Substitutions in a minibinder against a DUF7660 domain

Target, a DUF7660 domain-containing protein from Bacteroidota: MGNNTLPEEVTDRKSFVEFCNSLRTEFNADNDSWKNNTLSTFLEALESYANDIQGYYNNNHLGINADIPTWRTFAAILRGASIYE

Starting binder, a helical protein of 92 residues: SREEDLRTIKEIYDQAAYLKKASKTNDEALQGLRILRFQVAILIMSQKDPEIKKILEEIEDDLDESIDKLEEKRGEKPSPRRQRYRARRARR

Modelled complex:
């Protein structure tokens, strides 16, 4: 896969850097595809989704504790900030 | 596949109905619907079939309406982020 925007595939610092590059590339190609496409709205959504992400993990039966800091959860919060309302 | 996509759409409808009916409080319903809407938004971003994408966008709009009604019941102003995006999409 040449575009890594799937948080479940982010397991270390290297894959996290690749993930961030993929997000930036996606945004630069079409910033209107992001619901939260200004810094202010992106940061507000980052806060909101970070607060709510345990619910997403629970609803999808992933067995992940969002209070344990992992590269996957950091990537998931960034991905979610682009579209979470 | 189209068959898998239609099954997913049915599951989303069923979950939305469940969240509206079974939630004990408006806050619980709101949290669940916001997360479900987020899952729909993820599916829209990755969907390549324009017919399925349009159906998902209609579901997203229905979820927006449900969320708007619950926020209004709580005395909340409409979400600025959601209203901004809705206005952008309508112009496309």
């Amino acid at each position: 896969m040449g575009n890594n925007t799937l948080p479940e595939e982010v397991t270390d610092r290297k894959s996290f850097v690749e993930f961030c590059n993929s997000l930036r590339t996606e945004f630069n190609a079409d910033n209107d595809s992001w619901k939260n496409n200004t810094l202010s709205t992106f940061l507000e959504a980052l806060e909101s989704y970070a607060n709510d992400i345990q619910g997403y993990y629970n609803n999808n039966h992933l067995g992940i504790n969002a209070d344990i800091p992992t590269w996957r959860t950091f990537a998931a919060i960034l991905r979610g900030a682009s579209i979470y309302e | 596949s189209r068959e898998e996509d239609l099954r997913t759409i049915k599951e989303i409808y069923d979950q939305a109905a469940y969240l509206k009916k079974a939630s004990k409080t408006n806050d619980e319903a709101l949290q669940g619907l916001r997360i479900l809407r987020f899952q729909v938004a993820i599916l829209i971003m990755s969907q390549k079939d324009p017919e399925i994408k349009k159906i998902l966008e209609e579901i997203e709009d229905d979820l927006d309406e449900s969320i708007d009604k619950l926020e209004e019941k709580r005395g909340e102003k409409p979400s600025p982020r959601r209203q901004r995006y809705r206005a952008r999409r309508a112009r496309r």

The target site includes a largely hydrophobic patch (Y49, Y56, G80, I83, Y84), which meets binder helix 2, and a polar region (D32 to N37, T41, E44, E85), which meets helix 4. None of these binders has been made or assayed, so all structures and binding effects are predictions. Every substitution is in the binder, and each variant is compared with the parent sequence, the best design up to that point.

1. Binder R37 in helix 2 forms a salt bridge with target E85, and binder R82 in helix 4 rests against the same glutamate. Would you expect R37→N + R82→Y to destabilise the complex? Result: Yes, it is likely destabilised, and the parent stays. No reliable binding arrangement emerges. Removing positive charge from around E85 may be responsible, but neither substitution can be singled out.

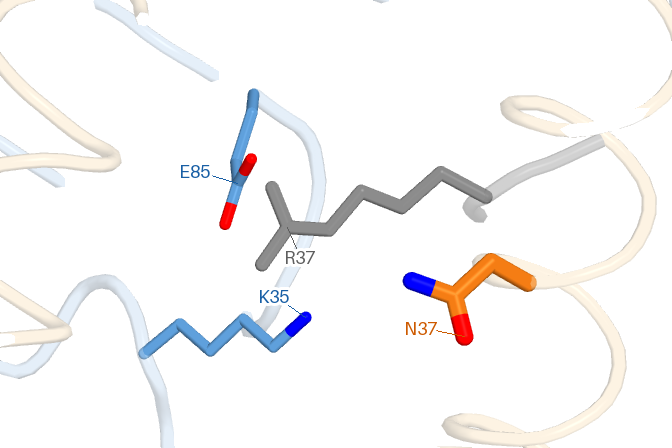
R37→N with target K35 and E85; close-ups show the old side chain in gray, the new one in orange and target residues in blue. Here and below, any dashes link polar atoms that lie close in one sampled model; a bond that most other predictions lack is treated as absent in the text.

2. Binder Q39 in helix 2 touches target Y56 and hydrogen bonds to target N60. Does Q39→N sacrifice binding strength? Result: No, predicted strength improves greatly, and this becomes the parent sequence. N39 keeps the N60 bond but leaves Y56, as does binder I35. Binder R82 gains a salt bridge to target E85, and binder S79 bonds to that residue's backbone. The shorter amide may reach N60 while letting the binder settle more favorably.

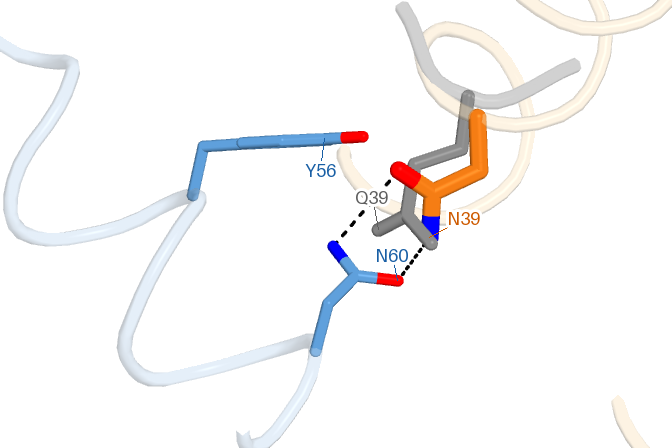
Q39→N with target Y56 and N60.

3. Binder R81 in helix 4 lies against target E44 and A45, pairs with E44's charge and bonds to the backbone of target Y84 and E85. Is binding increased, decreased or unchanged by R81→K? Result: Decreased, in the prediction, so the parent is retained. K81 keeps the salt bridge and reaches target N36 and T41, but loses A45 and the backbone bonds. Lysine's single amino group probably cannot replace arginine's broad array of hydrogen bond donors.

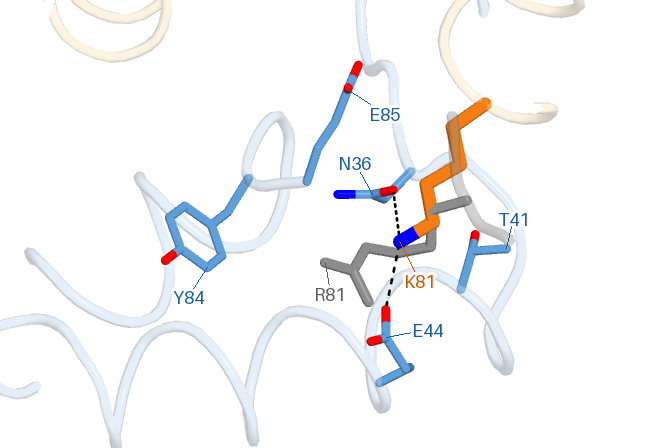
R81→K with target N36, T41, E44, Y84 and E85, the old binder overlaid on the new pose.

4. Binder D61 in helix 3 has no lasting target contact, while binder R84 in helix 4 touches target T41 and forms a salt bridge with target E44. Is the D61→E + R84→M variant a weaker or stronger partner? Result: Stronger, the prediction suggests, and both substitutions carry forward. E61 stays off the target. M84 keeps the T41 contact without the salt bridge, and binder R81 gains target N36 and T41. A neutral neighbor may let R81 sit better, although the two changes are not separated.

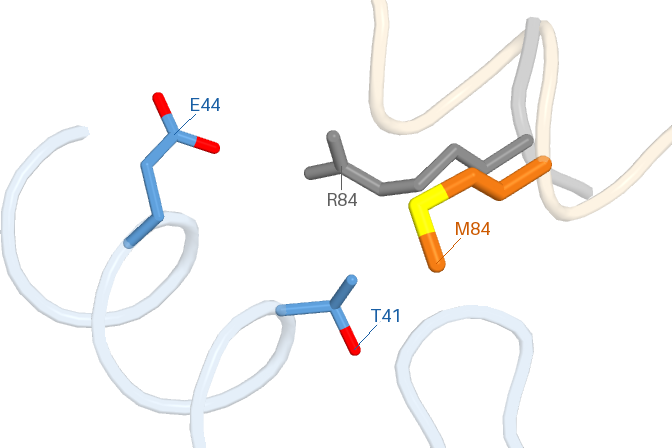
R84→M with target T41 and E44.

5. Neither binder Y13 in helix 1 nor binder S66 in helix 3 consistently touches the target. If the parent acquires Y13→R + S66→T, which way would binding move? Result: Probably nowhere; predicted binding stays about level, and the parent is kept. Both new side chains also lie outside the interface, which probably explains the lack of effect.

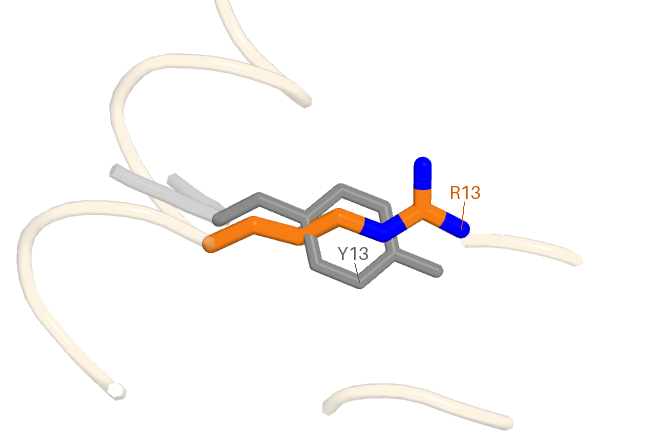
Y13→R, with no target residue near enough to be drawn.

6. In helix 2, binder F38 nestles among target Y49, Y56, G80, I83 and Y84, and binder M45 covers target R79 and I83. Would you expect F38→Y + M45→D to destabilise the complex? Result: Yes, it is likely less stable, so neither change is adopted. Y38 keeps the same partners, but D45 falls out of contact and binder I42 loses target I83. A short, charged side chain seems a poor cover for this patch, though the tyrosine hydroxyl could also carry a cost.

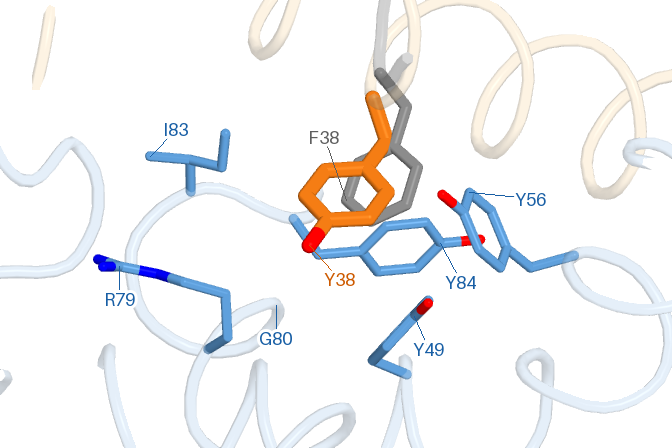
F38→Y with target Y49, Y56, R79, G80, I83 and Y84.

7. Binder I35 in helix 2 only grazes target N59, and binder R82 forms a salt bridge with target E85. Does I35→A + R82→V sacrifice binding strength? Result: No, computed strength improves, and the variant becomes the parent sequence. A35 still just brushes N59. V82 rests against E85, while binder R86 takes up the salt bridge. That handover may make R82's charge dispensable, but the gain belongs to the pair.

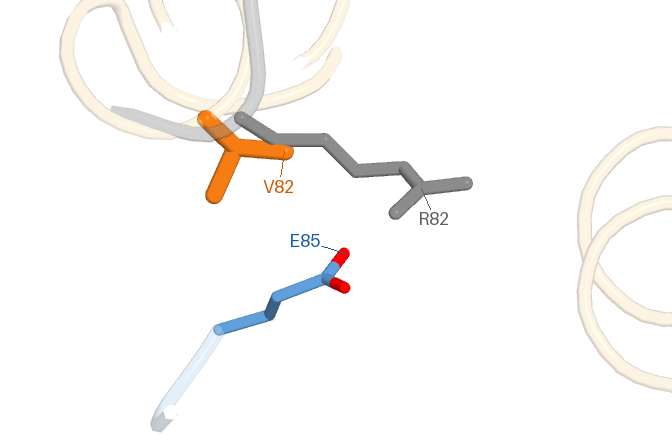
R82→V with target E85.

8. Binder R81 now contacts target T41, E44 and A45, with a salt bridge to E44 and hydrogen bonds to target N36 and the Y84 backbone. In this parent, is binding increased, decreased or unchanged by R81→K? Result: Sharply decreased, as modelled, and the parent stands. K81 keeps the hydrogen bonds but loses T41, E44 and A45, and binder M84 and R86 lose their partners too. In variant 3 lysine kept the salt bridge and gave up the backbone, so it apparently cannot serve both at once.

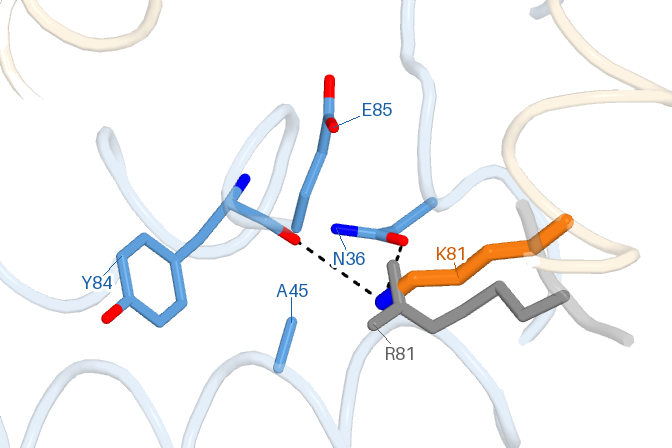
R81→K with target N36, A45, Y84 and E85, the old binder overlaid on the new pose.

9. Binder A41 in helix 2 sits against target I83, and binder R81 links target N36, E44 and Y84. Is the A41→Q + R81→K variant a weaker or stronger partner? Result: Much weaker, by prediction, and it is set aside. The binder cannot be placed with confidence. R81→K is already costly alone, so this variant reveals little about the glutamine.

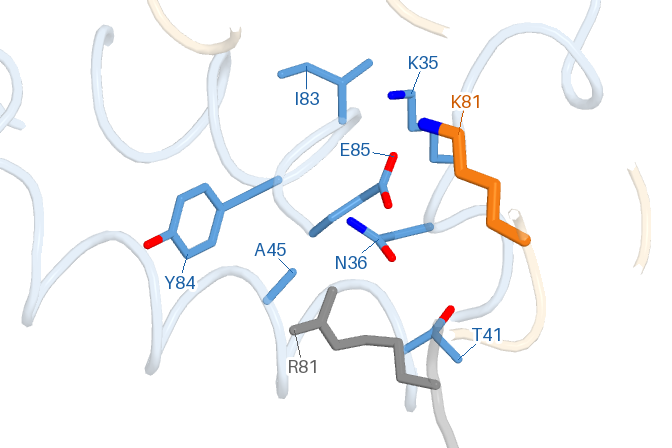
R81→K with target K35, N36, T41, A45, I83, Y84 and E85, the variant overlaid on the earlier design's pose.

10. Binder F38 occupies the hydrophobic patch. Binder R88 in helix 4 forms a salt bridge with target D32 and bonds to target N37 and the backbone of D32, W34 and K35. If the parent acquires F38→L + R88→E, which way would binding move? Result: Steeply downward, most likely, so the parent remains. L38 loses target Y56 and G80, E88 leaves the interface, and the binder shifts, pulling its A41 and I42 off target I83. Leucine probably underfills the patch, while glutamate cannot donate arginine's hydrogen bonds and would repel D32. Either could drive the loss.

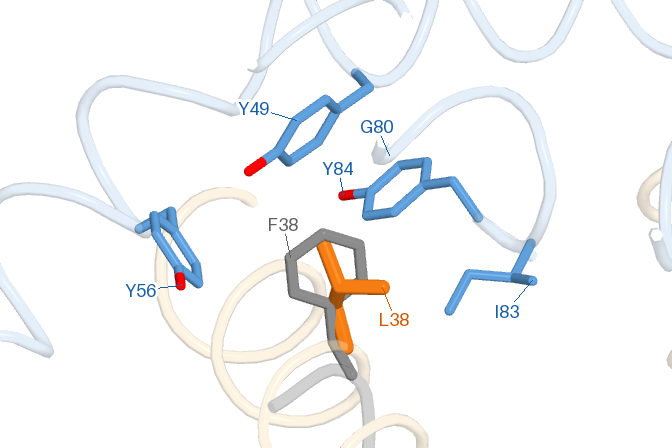
F38→L with target Y49, Y56, G80, I83 and Y84.

11. Binder M84 leans on target T41, beside binder R81 and its network around target E44. Would you expect R81→K + M84→R to destabilise the complex? Result: Yes, heavy destabilisation is predicted, and the parent is unchanged. K81 holds target N36 and T41 but loses E44, A45 and Y84, while R84 finds no stable partner. A nearby arginine apparently does not make up for the one removed.

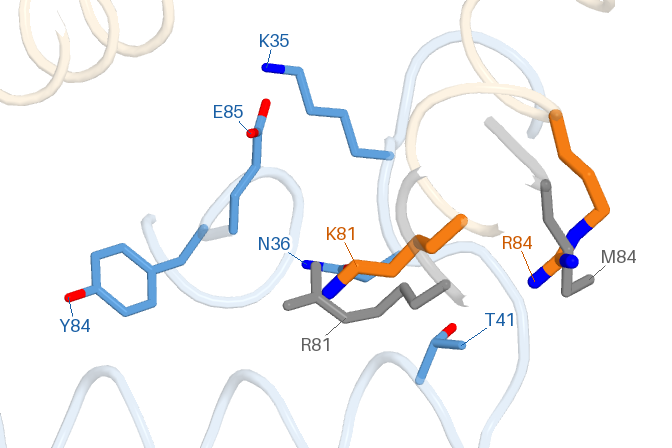
R81→K + M84→R with target K35, N36, T41, Y84 and E85, the old binder overlaid on the new pose.

12. In helix 2, binder A29 has no regular target partner and binder A41 touches target I83. Does A29→R + A41→Q sacrifice binding strength? Result: Yes, much of the predicted strength is lost, and the variant is dropped. The modelled complex is too uncertain to read contacts from. Position 41 is the likelier cause because it lies in the interface, but the pair cannot establish that.

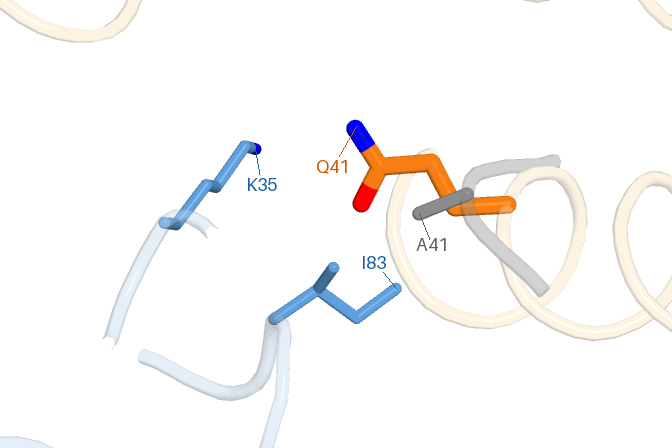
A41→Q with target K35 and I83.

13. Binder Q15 in helix 1 lies clear of the target, whereas binder A41 meets target I83. Is binding increased, decreased or unchanged by Q15→R + A41→Q? Result: Greatly decreased, in the model, so the parent stays. R15 makes no lasting contact, and Q41 still touches I83. However, binder R81 loses its bond to target N36, and binder R86 its salt bridge to target E85. The larger side chain at 41 may disturb the fit, though these contacts do not fully explain so large a drop.

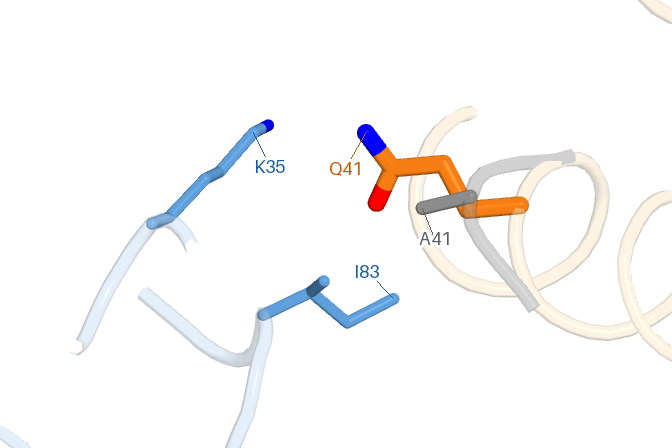
A41→Q beside target K35 and I83.

14. Binder A41 presents only a methyl group to target I83. With A41→Q alone, is the variant a weaker or stronger partner? Result: Far weaker, the computation suggests, and alanine is kept. No dependable placement is found. This substitution is enough for a large loss and could account for variants 12 and 13. Glutamine is probably too bulky or too polar for this spot.

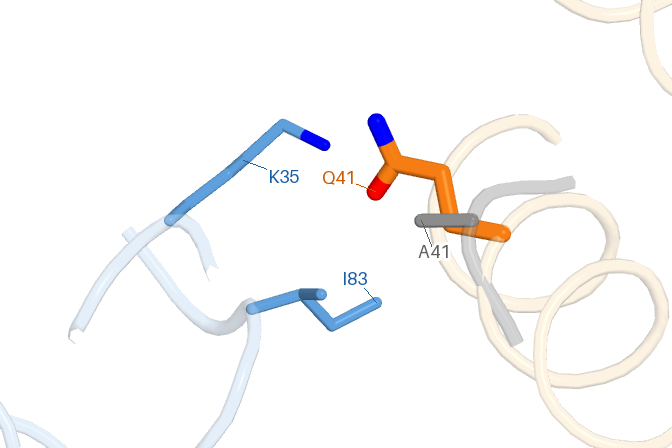
The single substitution A41→Q with target K35 and I83.

15. In helix 4, binder Q83 has no persistent target contact, and binder Y85 lies against target K35. If the parent acquires Q83→D + Y85→A, which way would binding move? Result: Far downward, most likely, and neither change is kept. The binder's position becomes uncertain. Alanine removes the ring that covers the lysine's hydrocarbon chain, a plausible cause, though aspartate may also weaken the helix.

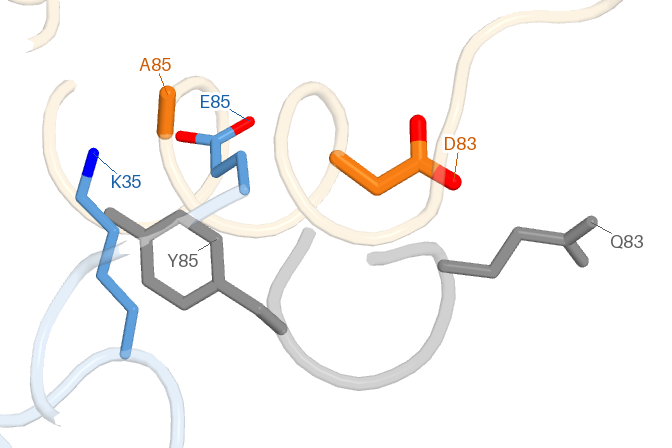
Y85→A + Q83→D with target K35 and E85, the variant overlaid on the earlier design's pose.

16. Binder Y85 offers its aromatic ring to target K35. Would you expect Y85→H to destabilise the complex? Result: Yes, it is likely much less stable, and tyrosine stays. The prediction yields no trustworthy complex. Histidine's smaller, more polar ring probably covers K35 poorly, in keeping with the loss seen in the alanine-containing variant.

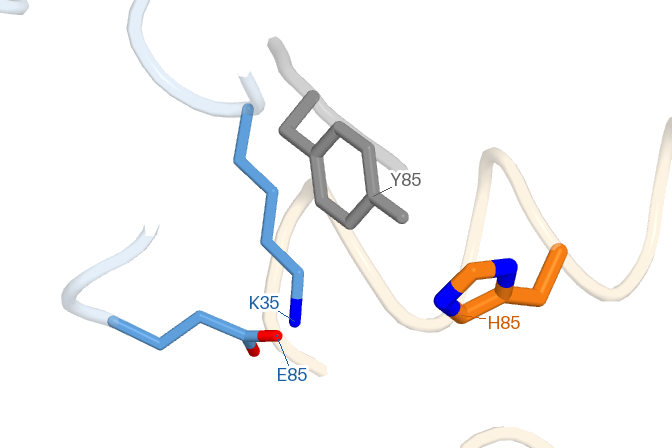
Y85→H with target K35 and E85, the variant overlaid on the earlier design's pose.

The best design overall is variant 7, carrying I35→A + Q39→N + D61→E + R82→V + R84→M. Its interface is confidently modelled, and it is predicted to bind far better than the starting binder.

Final binder: SREEDLRTIKEIYDQAAYLKKASKTNDEALQGLRALRFNVAILIMSQKDPEIKKILEEIEEDLDESIDKLEEKRGEKPSPRVQMYRARRARR

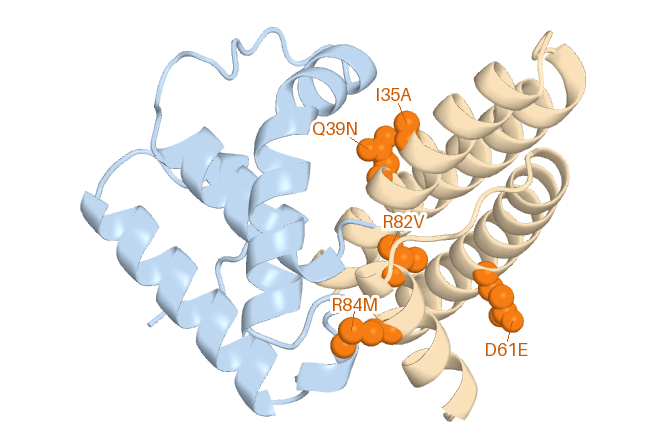
The whole final complex, with the target pale blue, the binder pale orange and side chains that differ from the start as orange spheres.

On binder helix 2, the predictions favor a small side chain at 41 against target I83 and a short amide at 39 bonding to target N60. Binder F38, I42 and M45 supply nonpolar cover for the hydrophobic patch, although none is varied alone.

On helix 4, they favor arginine at 81, bridging target N36, E44 and the Y84 backbone, and tyrosine at 85 against target K35. Binder R88 grips the target's D32 to N37 stretch, and binder R37 and R86 pair with target E85. Positive charge is not needed everywhere, since binder V82 and M84 each arrive in a pair that improves predicted binding.

The clearest changes to avoid are A41→Q, R81→K and Y85→H, each unfavorable alone. The evidence against M45→D and R88→E, and against replacing binder R37 or F38, comes only from paired substitutions and is less certain.